The target is a PH domain-containing protein from Bacillota.

Target sequence: MNEKIELLKKIRISADKNYISDLRNNIVFTYVQVNKILFFSIDDYSLDEWNNAIKYINQKDLSFNTKKEAKKYLYILMFIKARLNDL

Starting antibody Fv, with each chain numbered sequentially: VH: QVQLVESGGGVVRPGRSLRLSCAASGFTFSNNGMNWVRQAPGKGLEWVAYIRYDGSQKYYRDSVKGRFTISRDDSKNTLYLQMNSLRTEDTAVYYCARGKPYIEDFSSGFDRIDVWGLGTTVTVSS VL: DIVMTQSPLSLSVTPGEPASISCRSSQSLYQSNYGNEVDWYLQKPGHSPQLLIYLFIFLDSGVPDRFSGSGSGTEYTLKISRVEAEDVGVYYCMQQTEFPYTFGQGTKLEIK

Modelled complex:
């Protein structure tokens, strides 16, 4: 089992995208899709997996020291990307 | 250390003009959207105007559109509100308020009002 | 304009007891892709407002964790798990999902 991409798969499914690579470019999420991230269980994934998902989507070498900080950043990142597409 | 200091308030008759200034310090002013919010005596908070961090967009509440102009001078770290054709219902304390970007050092035009000045009082009466 | 309606308008709370303030929007804040931009402010007597919570759920830096936010759609709630004397003042919700930004009418919190 490749645990390193299970969070990316969940994000993809929540966003109704066909491919994980669809998460990188001009990601268009609805508010409902972004809010699903708030309901993800922090403990279902390792800290490395949270940080890898952020690095993949943001395409920047950025890491967090706690799962709580990583989840907050992921939510805010996807919220901003959705809003840049609307305004 | 972040500080916003408003000035330019006063007592004026209806129909007159005032220009409010807000001096900003302790942060990179050009990275932040800026707001004016007012509070009439004994009343709640009322948003007045917003200017984007790069000055590209300005928004106003309907009751001040065409009378008030928000502007910024990033070289002086100063926010302005030009208030023309003042009415008695414009009487309030006017707060300068910073829009902090949701992600540090990433100015996206989306922000939260986090720091408020002490306010400057505008009284419009005959 | 989106109208934000707070309830209750006044609270009197014994120190150490919980408090809850609700804020209802006149229309769903989901109507655009940027959603739940509801913030909470406290204005202590004689002071400028201070940010407590942004994006309906996140505490601003330095805000005690006895404060929490929740909500969705048209219903948003600020909770204080144990009220302290320093919490007295007027609480405002504000939406910034769309212009014009609008505040609730305020909720005055007092100590019994």
């Amino acid at each position: 089992m490749n645990e390193k991409i299970e969070l990316l798969k969940k994000i993809r499914i929540s966003a109704d995208k066909n491919y994980i690579s669809d998460l990188r470019n001009n990601i268009v999420f609805t508010y409902v899709q972004v809010n699903k991230i708030l309901f993800f269980s922090i403990d279902d994934y390792s800290l490395d997996e949270w940080n890898n998902a952020i690095k993949y989507i943001n395409q920047k070498d950025l890491s967090f020291n706690t799962k709580k900080e990583a989840k907050k950043y992921l939510y805010i990142l996807m919220f901003i990307k959705a809003r840049l597409n609307d305004l | 250390q972040v500080q916003l200091v408003e000035s330019g308030g006063g007592v004026v008759r209806p129909g007159r003009s005032l220009r409010l200034s807000c001096a900003a310090s302790g942060f990179t002013f050009s990275n932040n959207g800026m707001n004016w919010v007012r509070q009439a005596p004994g009343k709640g908070l009322e948003w007045v105007a917003y200017i984007r961090y790069d000055g590209s967009q300005k928004y106003y509440r309907d009751s001040v559109k065409g009378r008030f102009t928000i502007s910024r001078d990033d070289s002086k770290n100063t926010l302005y509100l030009q208030m023309n054709s003042l009415r008695t219902e414009d009487t309030a304390v006017y707060y300068c308020a910073r829009g902090k970007p949701y992600i540090e050092d990433f100015s996206s035009g989306f922000d939260r009002i986090d720091v408020w000045g002490l306010g400057t009082t505008v009284t419009v009466s005959s | 304009d989106i109208v934000m309606t707070q309830s209750p308008l006044s609270l009197s709370v014994t120190p150490g007891e919980p408090a809850s303030i609700s804020c209802r929007s006149s229309q769903s804040l989901y109507q655009s892709n940027y959603g739940n931009e509801v913030d909470w402010y406290l204005q202590k007597p004689g002071h400028s407002p201070q940010l407590l919570i942004y994006l309906f759920i996140f505490l601003d830096s330095g805000v005690p964790d006895r404060f929490s936010g929740s909500g969705s759609g048209t219903e948003y709630t600020l909770k204080i798990s144990r009220v302290e004397a320093e919490d007295v003042g007027v609480y405002y919700c504000m939406q910034q999902t769309e212009f014009p930004y609008t505040f609730g009418q305020g909720t005055k919190l007092e100590i019994k």

All structures and binding outcomes here are computed, and none has been measured in an experiment.

In round 1, when VL Y30L+S32D is introduced into the starting design, predicted binding to the target improves. Both mutations lie in CDR-L1. VL Tyr30 rests against target Tyr31, whereas leucine keeps that contact and also reaches target Val32 and Asn35. VL Ser32 only grazes target Tyr31, but the aspartate sits against target Thr30, and its backbone forms a hydrogen bond with that of target Tyr31.

Because this bond joins main-chain atoms, any help from the aspartate is probably a matter of how it seats the loop. The mutations arrive together, so neither can be credited alone. Both are carried forward, and this variant becomes the current lead.

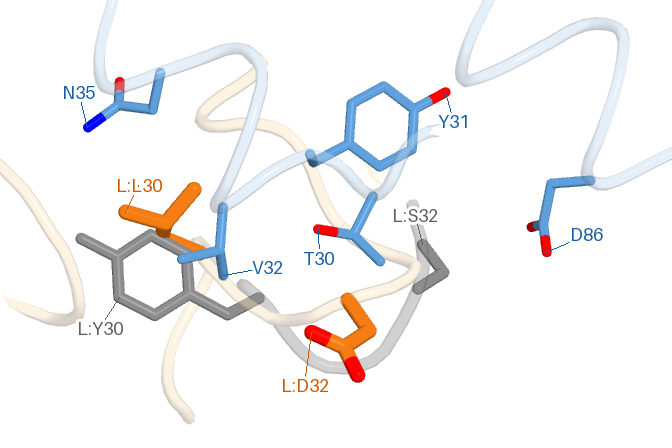
VL Y30L+S32D beside target Thr30, Tyr31, Val32 and Asn35, with old side chains in gray, new ones in orange and target residues in blue. In every panel, a dashed line is a polar contact in that particular model; only those that persist from model to model count as bonds in the text.

Round 2 tests VH F110P + VL D32R, and the variant's predicted affinity probably sinks below that of the current lead. In CDR-H3, VH Phe110 lies against target Ile80 and Arg83. Proline keeps these contacts and adds target Phe79, while VL Leu55 picks up target Tyr75. Arginine at VL 32 still meets target Thr30, but the backbone hydrogen bond to target Tyr31 disappears.

Added contacts therefore do not guarantee a better design. The lost bond may outweigh them, or proline, whose ring restricts the backbone, may strain CDR-H3. Neither mutation is kept.

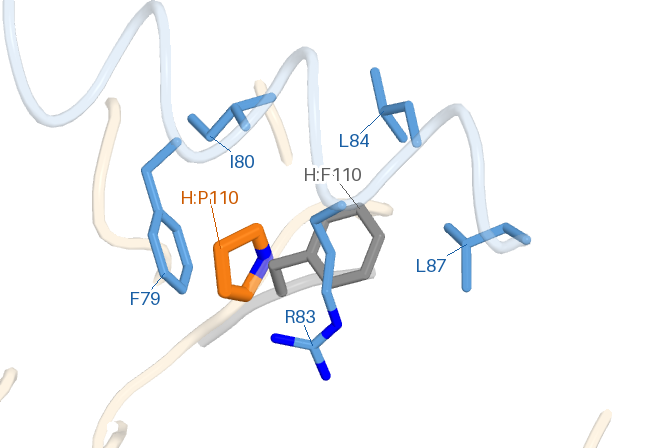
VH F110P with target Phe79, Ile80, Arg83, Leu84 and Leu87.

The round 3 variant, VL F58Y+Q96Y, may well bind far less tightly than the current lead, according to the prediction. VL Phe58, in CDR-L2, nestles against target Lys72, Tyr75 and Ile76, while VL Gln96, in CDR-L3, has no consistent contact with the target.

The variant cannot be placed reliably on the target, so there are no new contacts to interpret. A hydroxyl at VL 58 could be costly to bury, or a ring at VL 96 could disturb neighbouring loops, but both ideas are conjecture. The lead is unchanged.

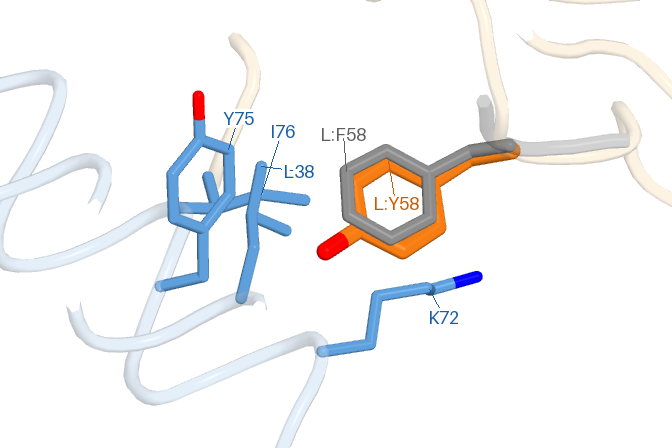
VL F58Y with target Leu38, Lys72, Tyr75 and Ile76.

Round 4 brings VH I103Y + VL Q31I; relative to the current lead, computed binding deteriorates. VH Ile103, in CDR-H3, fits against a helical patch formed by target Tyr73, Ile76, Leu77 and Ile80. Tyrosine retains only target Tyr73 and Ile76, although VH Asp105 and Phe106 now also engage target Tyr73. In CDR-L1, VL Gln31 brushes target Tyr31 and Val32, and isoleucine brushes only the former. Its neighbour, VL Leu30, loses its packing against target Tyr31, Val32 and Asn35.

A large, polar-tipped ring may fit the helical patch less well than a branched aliphatic side chain, though the loosening of CDR-L1 could equally be responsible. Both mutations are dropped.

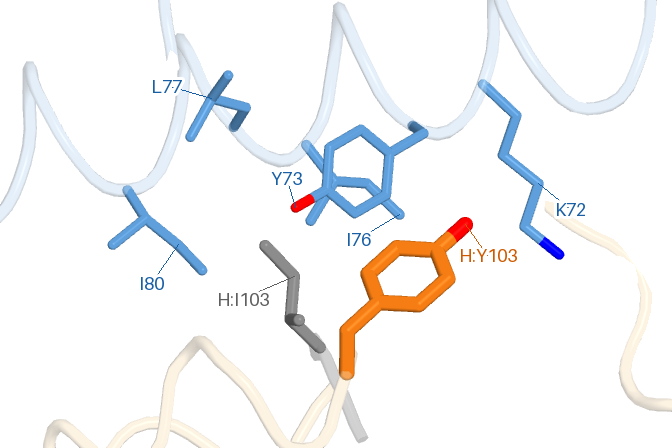
VH I103Y with target Lys72, Tyr73, Ile76, Leu77 and Ile80.

When VL L55I+F58Q is introduced into the current lead in round 5, predicted binding declines sharply. In the lead, these CDR-L2 residues cover adjoining parts of the target: VL Leu55 meets target Phe79, and VL Phe58 meets target Lys72, Tyr75 and Ile76.

No dependable binding geometry emerges for the variant, so its contacts cannot explain the result. Replacing a hydrophobic ring with a polar amide plausibly weakens packing, and isoleucine, which branches closer to the backbone than leucine, may not fill the same space. The lead stays in place.

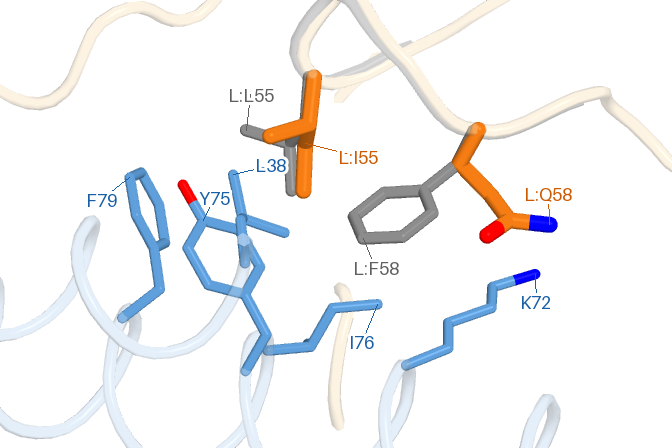
VL L55I+F58Q laid onto the earlier design's pose, with target Leu38, Lys72, Tyr75, Ile76 and Phe79.

In round 6, the modelled affinity of the VH I103L + VL Y34K variant probably rises above that of the current lead. Leucine at VH 103 preserves the aliphatic contact with target Tyr73, Ile76 and Ile80, but lets go of target Leu77. At VL 34, in CDR-L1, tyrosine and lysine alike only skim target Tyr31.

These contacts do not account for the gain, nor show which mutation supplies it. Both are carried forward in the new lead.

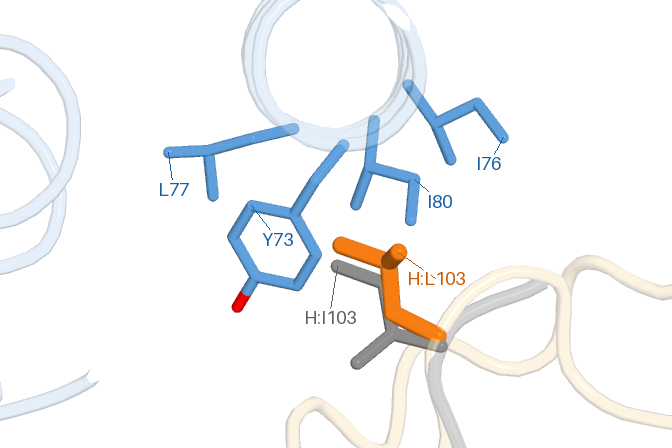
VH I103L with target Tyr73, Ile76, Leu77 and Ile80.

The round 7 variant, VH S108R + VL F58L, is expected to bind about as tightly as the current lead. VH 108, in CDR-H3, stays at the fringe, with serine grazing target Ile80 and arginine grazing target Leu84. Leucine at VL 58 covers target Lys72, Tyr75 and Ile76, just as phenylalanine does. Elsewhere, VH Phe106 gains target Leu77, VL Ile57 gains target Leu38, and VL Asn36 forms a hydrogen bond to target Asn35, while VL Tyr54 loses its bond to target Lys72.

This suggests that VL 58 can do without an aromatic ring if it remains hydrophobic. With no clear advantage, the variant is not adopted.

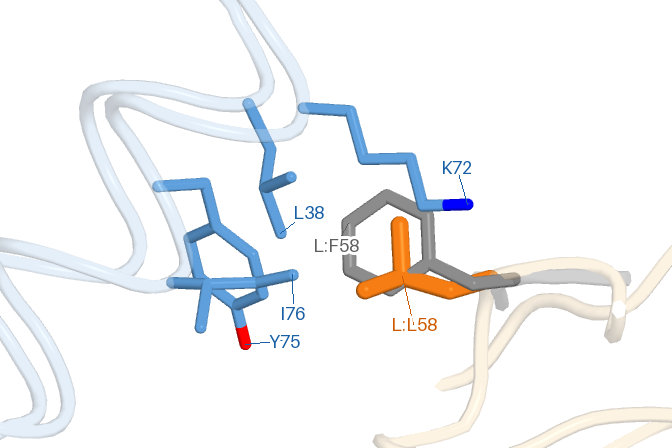
VL F58L with target Leu38, Lys72, Tyr75 and Ile76.

Round 8 introduces VL D32M+N33A; compared with the current lead, predicted binding deteriorates. Methionine gives up the aspartate's packing against target Thr30 and its backbone bond to target Tyr31, leaving only a glancing touch on the latter. VL Leu30 also slips off target Val32. VL Asn33 lightly touches target Tyr31 and Asp86, as does alanine, which brushes target Arg83 too.

The clearest structural change is at VL 32, so a less securely seated CDR-L1 is a reasonable explanation, although either mutation could cause it. Neither is retained.

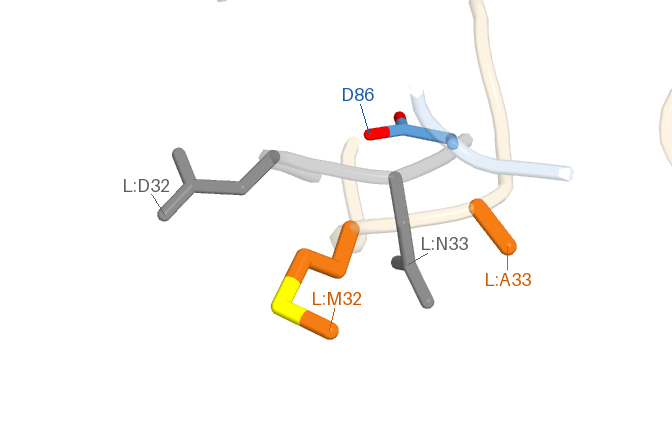
VL D32M+N33A with target Asp86, the old binder laid onto the new pose.

In round 9, the computed affinity of the VL D32R+K34Q variant probably falls below that of the current lead. Arginine at VL 32 makes no lasting contact, so the interactions with target Thr30 and the backbone of target Tyr31 are gone, and VL Leu30 loses target Asn35. Glutamine at VL 34 merely skims target Tyr31, as lysine does.

Rounds 2, 8 and 9 all replace VL Asp32, lose the backbone bond and fare worse. Each has a different partner mutation, which makes the aspartate's importance likely without proving it. The lead is kept.

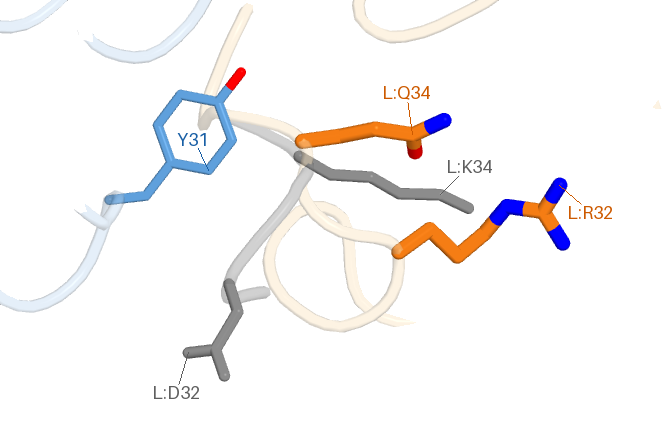
VL D32R+K34Q with target Tyr31, the old binder laid onto the new pose.

The round 10 variant, VL G35W+F58E, is predicted to bind much less tightly than the current lead. VL Gly35, in CDR-L1, hardly touches target Tyr31 and Phe79. Tryptophan spreads across target Thr30, Tyr31, Val34, Phe79, Ala82 and Arg83 and forms a hydrogen bond to target Asp86. Meanwhile, VL Leu30 loses target Val32 and Asn35, and VL Asp32 loses target Thr30. Glutamate at VL 58 keeps target Lys72 but abandons target Tyr75 and Ile76, and VL Leu59 gains a backbone hydrogen bond to that lysine.

The bulky tryptophan may win its contacts by displacing the rest of its loop. A carboxylate is also probably a poor substitute for a hydrophobic ring, even beside a lysine. Both mutations are discarded.

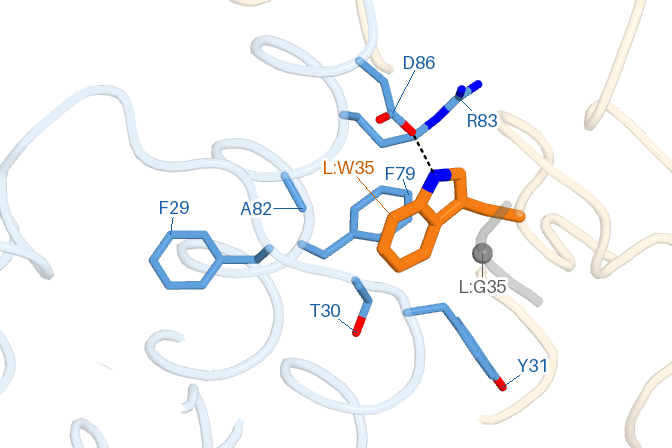
VL G35W with target Thr30, Tyr31, Phe79, Ala82, Arg83 and Asp86.

When VH S108V + VL F58W is introduced into the current lead in round 11, predicted binding holds roughly steady. Valine at VH 108 loses the serine's faint contact with target Ile80. Tryptophan at VL 58 keeps target Lys72, Tyr75 and Ile76 and extends to target Leu38. As in round 7, VH Phe106 reaches target Leu77 and VL Asn36 bonds to target Asn35.

The site around VL 58 thus appears to accept hydrophobic side chains of quite different sizes, with no evident reward for extra bulk. The lead does not change.

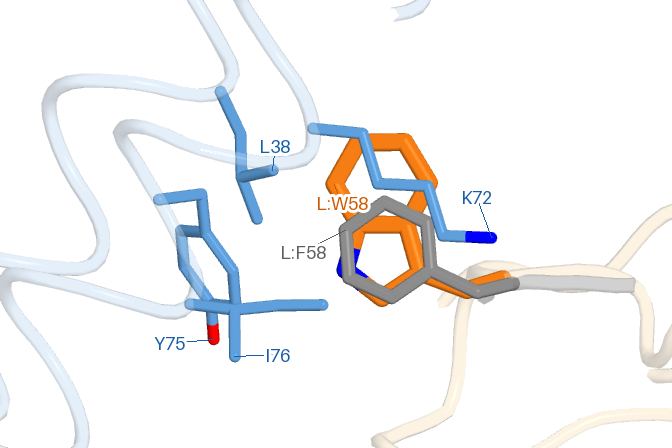
VL F58W with target Leu38, Lys72, Tyr75 and Ile76.

In round 12, the modelled affinity of the VH L103I+F110M variant probably stays level with that of the current lead. Restoring isoleucine at VH 103 recovers target Leu77 alongside target Tyr73, Ile76 and Ile80. VH Phe110 lies against target Arg83 and Leu87 in this lead, whereas methionine meets target Phe79, Ile80 and Arg83.

Both swaps preserve hydrophobic character, and they may be individually neutral or may offset each other. Methionine touches the same residues as proline in round 2, which hints that this shift in contacts is not harmful in itself. Neither mutation is carried forward.

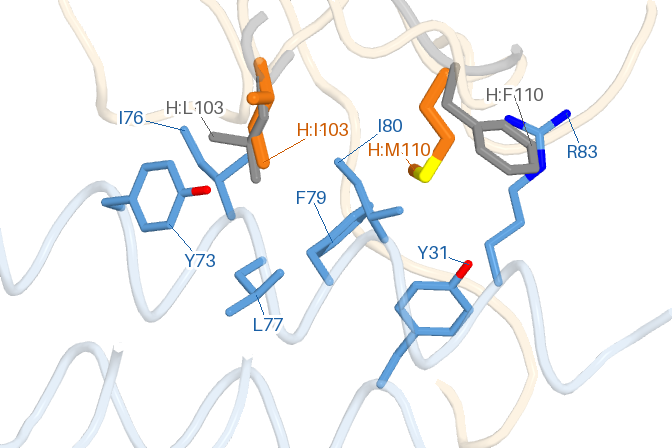
VH L103I+F110M with target Tyr73, Ile76, Leu77, Phe79, Ile80 and Arg83.

Round 13 brings VH D105W + VL Y54L; relative to the current lead, computed binding deteriorates greatly. VH Asp105, in CDR-H3, forms a salt bridge with target Lys60 and a hydrogen bond to target Tyr73. Tryptophan still bonds to that tyrosine and lies against target Asn58 and Lys60, but it has no charge to pair with the lysine. In the framework, VL Tyr54 forms a hydrogen bond to target Lys72, while leucine makes no stable contact. VL Phe58 also loses target Ile76.

The variant thus removes polar partners from both target Lys60 and Lys72, a loss that new packing apparently cannot repay. How the cost divides between the mutations is unknown, and both are dropped.

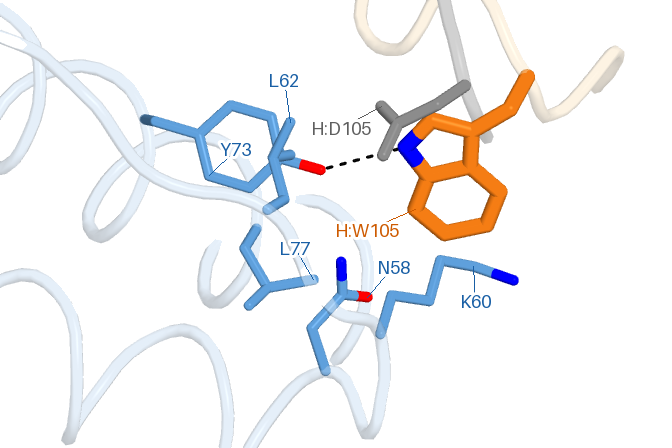
VH D105W with target Asn58, Lys60, Leu62, Tyr73 and Leu77.

The round 14 variant, VH Y102L + VL T97W, may well bind more tightly than the current lead, according to the prediction. VH Tyr102, in CDR-H3, contacts target Ile76 and Phe79, and leucine adds target Ile80. In CDR-L3, VL Thr97 only grazes target Arg83, whereas tryptophan at this position makes a backbone hydrogen bond to it.

CDR-L1 contacts shift as well. VL Asn36 gains a hydrogen bond to target Tyr31, and VL Lys34 settles against target Arg83, bringing like charges close. VL Leu30 loses target Val32 and Asn35, and VL Asp32 loses target Thr30. The broader aliphatic packing and new bonds plausibly outweigh these costs, though neither mutation is tested alone. Both join the lead.

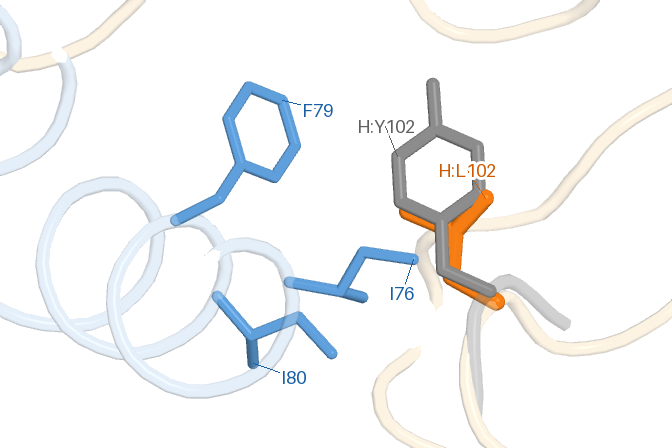
VH Y102L with target Ile76, Phe79 and Ile80.

When VH D105T+F110P is introduced into the current lead in round 15, predicted binding declines steeply. VH Asp105 has its salt bridge to target Lys60, its hydrogen bond to target Tyr73 and packing against target Leu62 and Tyr73. Threonine keeps none of them. At VH 110, proline retains target Arg83 and trades target Leu84 for target Phe79 and Ile80. Elsewhere, VH Phe106 gains target Leu84, VL Asp32 regains target Thr30 and VL Asn36 bonds to target Asn35, while VH Ser108 leaves target Ile80 and VL Lys34 leaves target Arg83.

As in round 13, a large drop accompanies the loss of the salt bridge, which points to the aspartate, although proline may contribute. Neither mutation is kept.

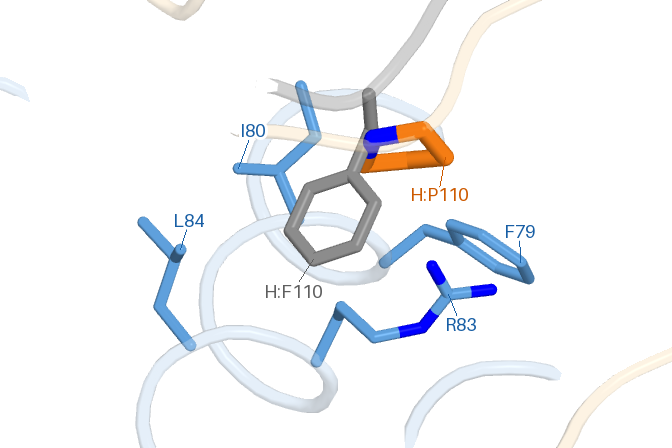
VH F110P with target Phe79, Ile80, Arg83 and Leu84.

The best design overall is the round 14 variant, which carries VH Y102L+I103L and VL Y30L+S32D+Y34K+T97W. It is predicted to bind far better than the starting design, and its interface is modelled with confidence.

Final sequence: VH: QVQLVESGGGVVRPGRSLRLSCAASGFTFSNNGMNWVRQAPGKGLEWVAYIRYDGSQKYYRDSVKGRFTISRDDSKNTLYLQMNSLRTEDTAVYYCARGKPLLEDFSSGFDRIDVWGLGTTVTVSS VL: DIVMTQSPLSLSVTPGEPASISCRSSQSLLQDNKGNEVDWYLQKPGHSPQLLIYLFIFLDSGVPDRFSGSGSGTEYTLKISRVEAEDVGVYYCMQQWEFPYTFGQGTKLEIK

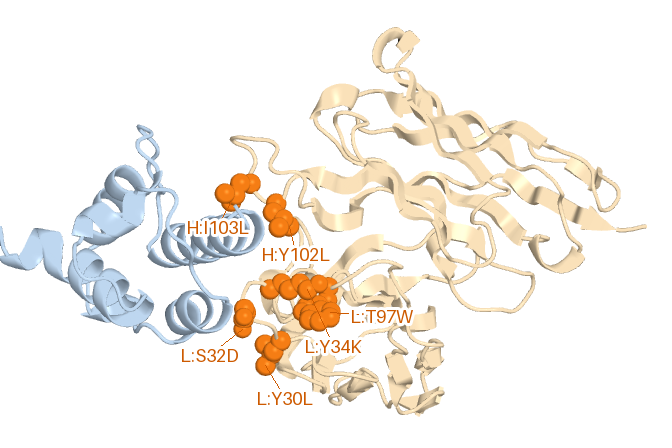
The whole final complex, with the target in pale blue, the binder in pale orange and the side chains that differ from the start as orange spheres.

Against this target, the predictions favor hydrophobic coverage of the helical surface around target Tyr73, Ile76, Phe79 and Ile80. Leucine at VH 102, leucine or isoleucine at VH 103 and leucine at VL 55 supply it, with phenylalanine or methionine at VH 110 extending it to target Arg83. VL 58 accommodates phenylalanine, leucine or tryptophan. Around this core, the favored polar contacts are VH Asp105 with target Lys60 and Tyr73, and the backbone of VL Asp32 with target Tyr31. The best design also holds target Arg83 through a backbone bond at VL Trp97 and a salt bridge from VL Glu37, a position that no round varies.

Since the mutations come in pairs, the warnings are inferences, strongest where a pattern repeats. The predictions disfavor replacing VH Asp105 or VL Asp32, placing proline at VH 110, and putting glutamine, glutamate or tyrosine at VL 58. On thinner evidence, they also disfavor tyrosine at VH 103, tryptophan at VL 35 and the loss of VL Tyr54. Overall, they favor well-fitted hydrophobic side chains with the polar anchors left intact, over extra contacts gained at the expense of those anchors.